Q: The target is a bacterial metal-sulfur cluster assembly factor, with this sequence: MDTVREALRSVVDPELHLNIVDLGLIYSIKESAPGKVHITMTLTTPGCPVGSAILQAVERVVEQLPGIEEVDVELTFEPRWTPEFITDEGRRFLNML

The starting minibinder is: SKEIDEKLKELLKKLVKEGSLEALEEIEEFIKEQIKKNPDYGKEFFDVYYDFYEEYSDELDGAQKSLFHLLDTIIIRLSVRN

Predicted structure:
């Protein structure tokens, strides 16, 4: 699943300019069966106007990976996202801007 | 604290009612003051904000949602500063 996580780094929040992995939006990546990937993720707020575009980009990026037949993206707010989920690299990036 | 949470809710209601950059700036200044006193305040902001959004989401139009997203971005940047 590291390949999926690395591909997800190409998906960027358009306002923060930070990839969604370092923003802490990916809660889990699991393979339920060969080539079937289940991604559990969140958004920074429930009403995020770019949320649907982010979810679509996640699906698109992972579907295009070799050996992936099916991608299921689950949006959850349990737990609610908090700034503490931002990675150390994400914090360094945001402080540079 | 309960007093800080209620003040934040009051400011959020004002932002919904007025939809103005002045209302947004008032919230930003309030948050800056709270972060100065408690560097971890950003977490409390998002808890209050989530509860507020759930209560008022059906009443928000697209422009109001954009103002809230702008506020979200500002608070995230304030919360990660050294």
């Amino acid at each position: 699943m590291d390949t999926v996580r690395e591909a997800l780094r190409s998906v960027v929040d358009p306002e923060l300019h930070l990839n969604i992995v370092d923003l802490g939006l990916i809660y889990s990546i699991k393979e339920s069966a060969p080539g079937k990937v289940h991604i559990t993720m969140t958004l920074t707020t429930p009403g995020c106007p770019v949320g649907s575009a982010i979810l679509q980009a996640v699906e698109r990026v992972v579907e295009q990976l070799p050996g992936i037949e099916e991608v299921d993206v689950e949006l959850t707010f349990e737990p609610r996202w908090t700034p503490e989920f931002i990675t150390d690299e994400g914090r360094r990036f945001l402080n540079m801007l | 604290s309960k007093e800080i949470d209620e003040k934040l809710k009051e400011l959020l209601k004002k932002l919904v009612k007025e939809g103005s950059l002045e209302a947004l700036e008032e919230i930003e200044e309030f948050i800056k003051e709270q972060i100065k006193k408690n560097p971890d305040y950003g977490k409390e902001f998002f808890d209050v904000y989530y509860d507020f959004y759930e209560e008022y989401s059906d009443e928000l139009d697209g422009a109001q949602k954009s103002l809230f997203h702008l506020l979200d971005t500002i608070i995230i940047r304030l919360s990660v500063r050294n």

A: All structures and binding effects discussed here are computed by a model, not measured.

Q: The first mutant combines K43→R and Y50→D. Binder K43 forms a salt bridge with target E84, while Y50 lies against target T44, T45, P46 and R80. What happens?

A: The modelled interface deteriorates, so the starting design remains the current lead. R43 keeps the salt bridge, but D50 offers only a hydrogen bond to target T45. Losing the broad aromatic surface is the likelier cause.

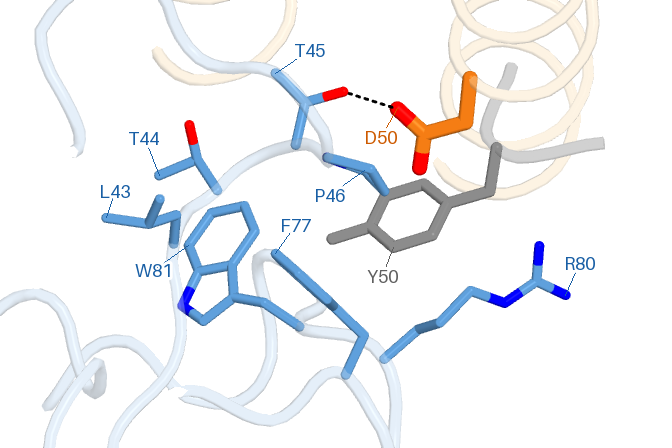
Y50→D near target T44, T45, P46 and R80, with the old side chain gray, the new one orange and target residues blue. Each close-up shows one of several predicted models, with close polar atoms joined by dashes; the description keeps to bonds found in a majority of the models.

Q: What about L12→M with R81→A? Binder L12 has no lasting target contact, and R81 only grazes target N95.

A: The modelled interface improves, and this becomes the current lead. Binder D72 gains a hydrogen bond to target T45, but neither mutated position gains a contact, so the cause is unclear.

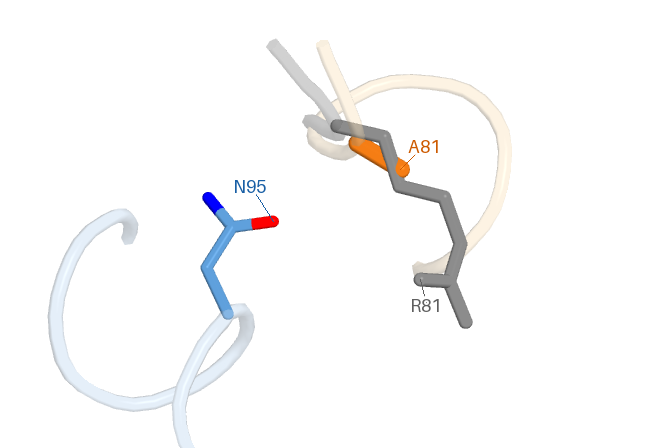
R81→A beside target N95.

Q: Next come Y53→R and R77→N. Binder Y53 covers target P46 and G47; R77 rests against target L16 and hydrogen-bonds to the L94 backbone.

A: The modelled interface is essentially unchanged, and the lead stays. R53 still meets P46, while N77 merely brushes L16 and L94. Neither original side chain appears indispensable.

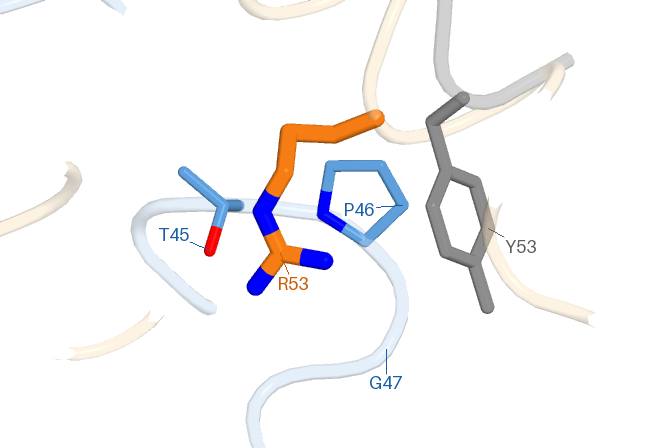
Y53→R near target T45, P46 and G47, with the old binder overlaid on the new pose.

Q: And G42→R with I76→F? Binder G42 skims target P83, and I76 nestles among target L16, T44 and W81.

A: The modelled interface deteriorates sharply, and both are dropped. R42 finds no steady partner. F76 extends to target L23, I86 and L94 but leaves T44, and binder V73's neighbourhood shifts too: the threonine at that position loses target L16. The ring may be too bulky, though the arginine could also contribute.

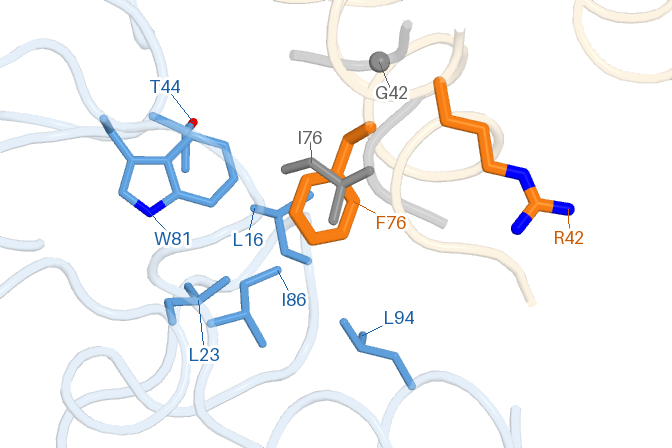
I76→F and G42→R, with target L16, L23, T44, W81, I86 and L94.

Q: Now F46→Q, Y49→H and Y50→N. Between them, these binder rings touch target T45, P46, F77, R80, W81 and P83.

A: The modelled interface deteriorates, leaving the lead as it is. Q46 and N50 hydrogen-bond to the target T44 backbone, but H49 hardly reaches T45, and position 50 loses F77 and R80. The new polar bonds probably cannot repay the lost aromatic packing.

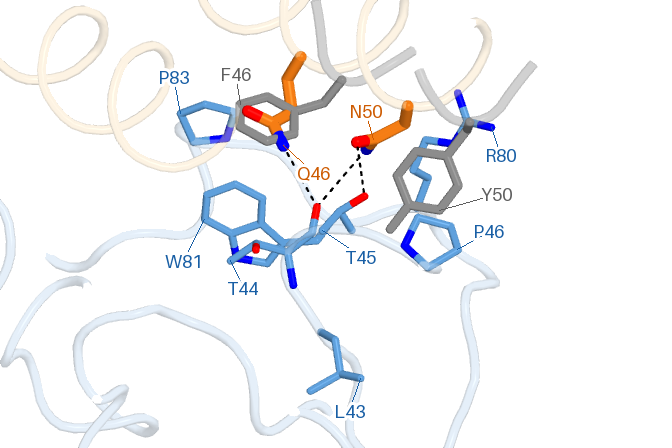
Y50→N and F46→Q near target T44, T45, P46, W81 and P83.

Q: How do K65→L and S79→V fare? Binder K65 lightly touches target G47 and P49, and S79 sits against target P83.

A: They improve the modelled interface and enter the lead. Both keep the same partners, while binder K43 gains packing with target P83 and E84. Nonpolar side chains plausibly suit these proline surfaces, though neither mutation is tested alone.

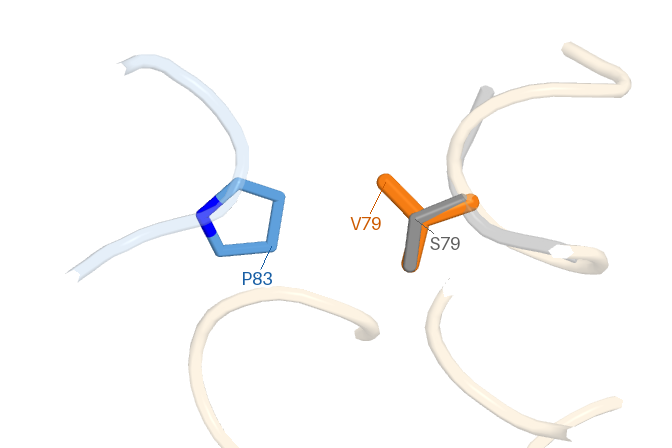
S79→V against target P83.

Q: Take L65→I, S66→F and V80→Y. Binder L65 grazes target G47 and P49, and S66 grazes P49. V80 contacts target R91 and L94, with a backbone hydrogen bond to N95.

A: The modelled interface deteriorates severely, and the lead is kept. No reliable binding arrangement emerges, so new contacts cannot be read. Crowding by either added ring is only a guess.

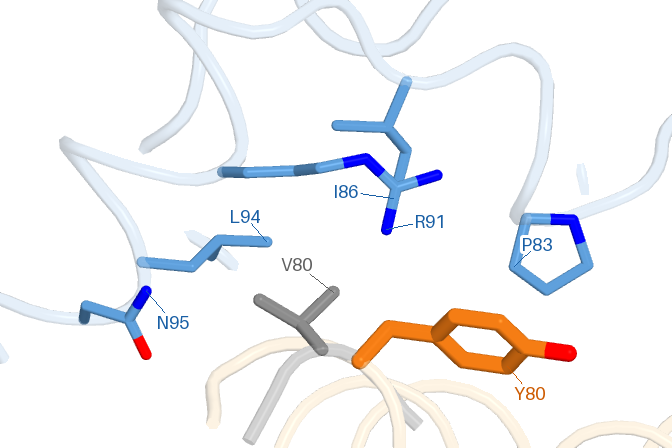
V80→Y with target P83, I86, R91, L94 and N95.

Q: What of D51→N, Y53→F and R77→E? Binder D51 pairs with the charge of target R80, Y53 covers target P46 and G47, and R77 touches target L16.

A: A large deterioration of the modelled interface follows, so none is retained. N51 only hydrogen-bonds to R80, and binder D47 also loses its salt bridge there. F53 keeps P46, while E77 scarcely meets L16. Since positions 53 and 77 tolerate other substitutions, weaker charge pairing at R80 is a reasonable suspect, though the new acid at 77 may matter too.

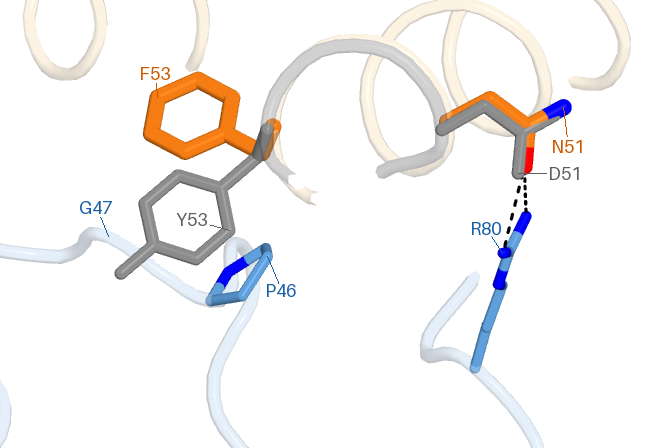
Y53→F and D51→N near target P46, G47 and R80.

Q: Then S57→H, H69→A and D72→N. Binder S57 has no steady target partner, H69 meets target P49, and D72 lies against target T45.

A: Here the modelled interface improves, giving a new lead. H57 makes no steady contact, A69 still meets P49, and N72 hydrogen-bonds to T45. A neutral amide may be easier to bury than an acid, but the credit cannot be divided.

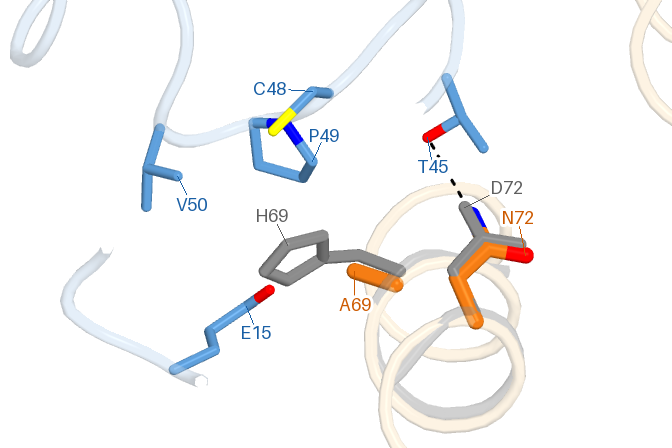
H69→A and D72→N near target E15, T45, C48 and P49.

Q: Consider D47→F, Y50→M and N72→L. Binder D47 forms a salt bridge with target R80, Y50 contacts target P46, F77 and R80, and N72 hydrogen-bonds to target T45.

A: The modelled interface deteriorates greatly, and all are discarded. F47 meets target T82, while M50 and L72 lean on T45. The salt bridge, hydrogen bond and tyrosine packing vanish together, suggesting that hydrophobicity alone does not satisfy this patch.

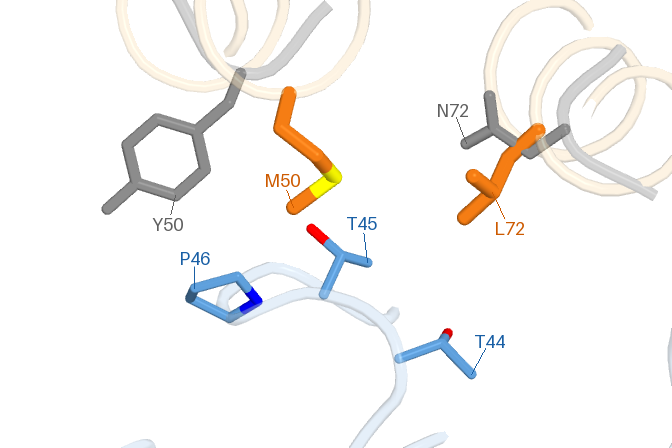
Y50→M and N72→L near target T44, T45 and P46, with the old binder overlaid on the new pose.

Q: What happens with Y53→M and T73→V? Binder Y53 lies over target P46 and G47, and T73 touches target L16.

A: The modelled interface improves, and the lead takes both. M53 only brushes target T45 and P46, but binder H57 now covers P46 and G47. V73 contacts target E15 as well as L16. Swapping a hydroxyl for a methyl probably suits the leucine, and removing the ring may make room for H57.

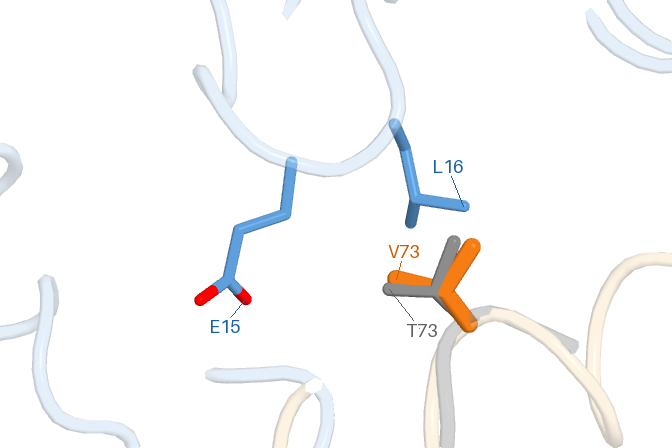
T73→V beside target E15 and L16.

Q: And K32→R with E55→K? Neither binder residue has a lasting target contact.

A: The modelled interface holds about level, and the lead stands. The replacements also stay out of contact, which likely explains why even a charge reversal matters little.

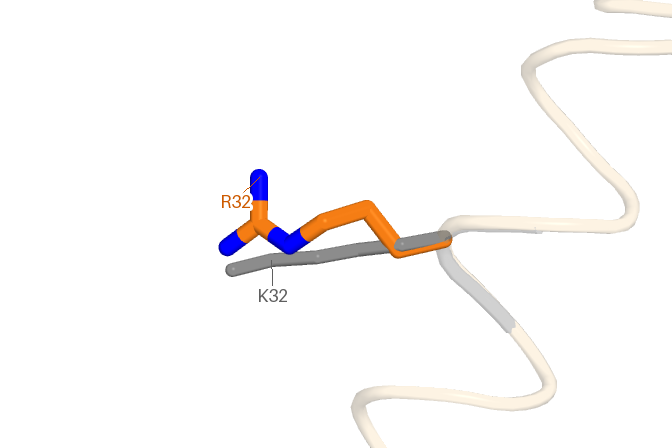
K32→R, with no target residue near enough to draw.

Q: How about E25→Q, Y41→N and F45→L, binder positions that also lack steady target contacts?

A: There is no appreciable change in the modelled interface, so they are not adopted. None gains a target partner, and the contact shifts elsewhere seem to have little net effect.

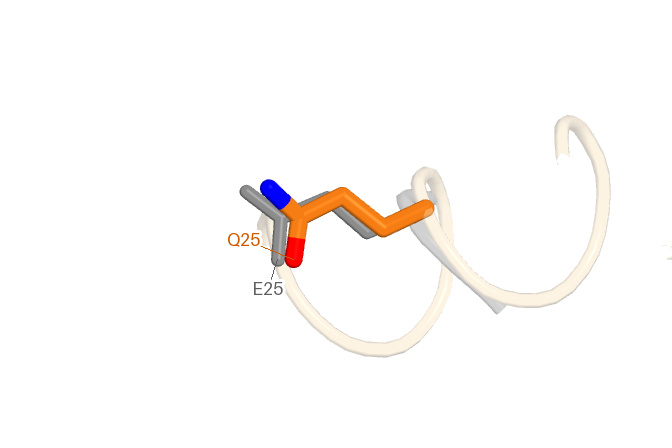
E25→Q, with no target residue within drawing range.

Q: Next are L65→F and V73→I. Binder L65 skims target G47 and P49, while V73 contacts target E15 and L16.

A: The modelled interface deteriorates, and the lead is unchanged. I73 keeps the same partners. F65 presses against target G47, C48 and P49, but binder A69 loses P49, so the added bulk may disturb the neighbouring fit.

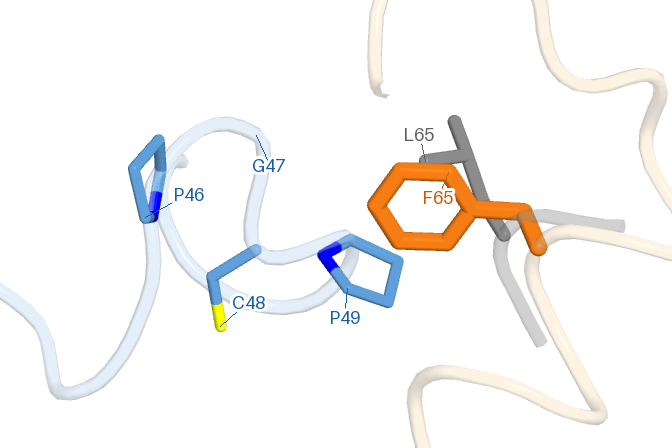
L65→F near target P46, G47, C48 and P49.

Q: What about F46→L and E54→Y? Binder F46 rests against target W81 and P83, and E54 forms a salt bridge with target R80.

A: This pair makes the modelled interface deteriorate and is set aside. L46 loses W81, and Y54 trades the salt bridge for contact with target P46. Either loss could be responsible, even though binder D47 regains its pairing with R80.

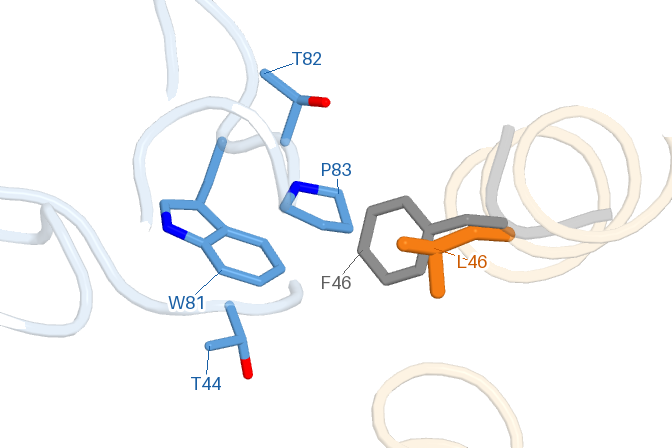
F46→L near target T44, W81, T82 and P83.

Q: And F46→W with Y50→W? Binder F46 touches target W81 and P83, and Y50 touches target T45, P46 and R80.

A: The modelled interface deteriorates, so the lead stays. W46 hydrogen-bonds to the target W81 backbone, and W50 spreads onto target T44, F77 and W81, but binder N72 loses its packing with T45. The larger rings may crowd the site despite touching more of it.

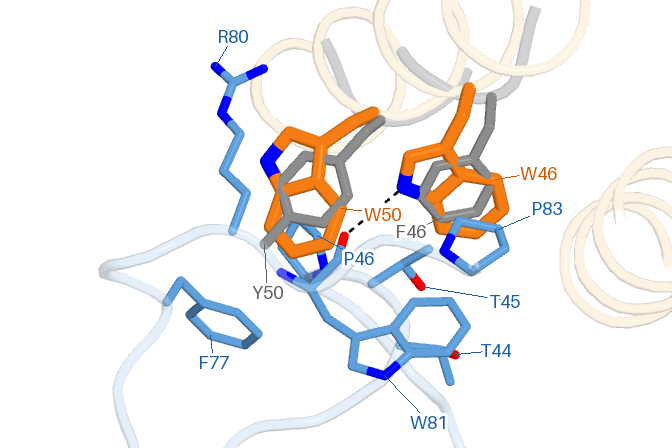
Y50→W and F46→W near target T44, T45, P46, F77, R80, W81 and P83.

Q: Which design is best overall?

A: The lead carrying L12→M, Y53→M, S57→H, K65→L, H69→A, D72→N, T73→V, S79→V and R81→A. Its modelled interface is confidently predicted and greatly improved over the start.

Its sequence is: SKEIDEKLKELMKKLVKEGSLEALEEIEEFIKEQIKKNPDYGKEFFDVYYDFMEEYHDELDGAQLSLFALLNVIIIRLVVAN

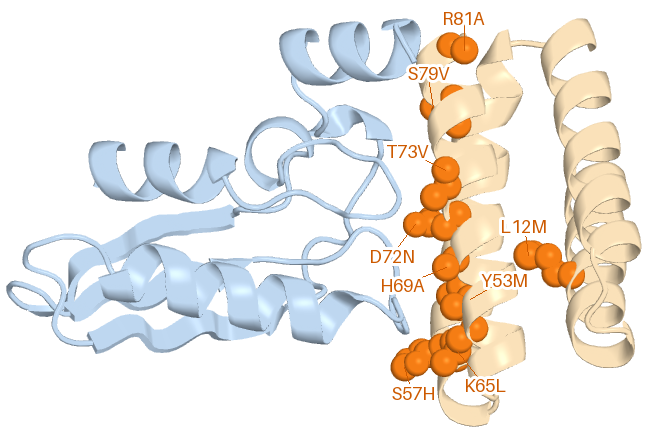
The final complex, with the target pale blue, the binder pale orange and side chains that differ from the start as orange spheres.

Q: What does this target want from a binder?

A: The predictions favor an interface built on the binder's third and fourth helices, though grouped mutations leave individual roles inferred. On the third, they favor F46 against target W81 and P83, Y49 and Y50 over the target T45–P46 loop, and H57 beside P46 and G47. Acidic D51 and E54 pair with target R80.

On the fourth, they favor neutral, polar N72 by target T44 and T45, and compact nonpolar side chains around it: A69 at target P49, V73 and I76 at L16, V79 at P83, and V80 at R91 and L94.

They disfavor replacing F46 or Y50 with either smaller or larger side chains, removing the acids facing target R80, and adding bulky rings along the fourth helix.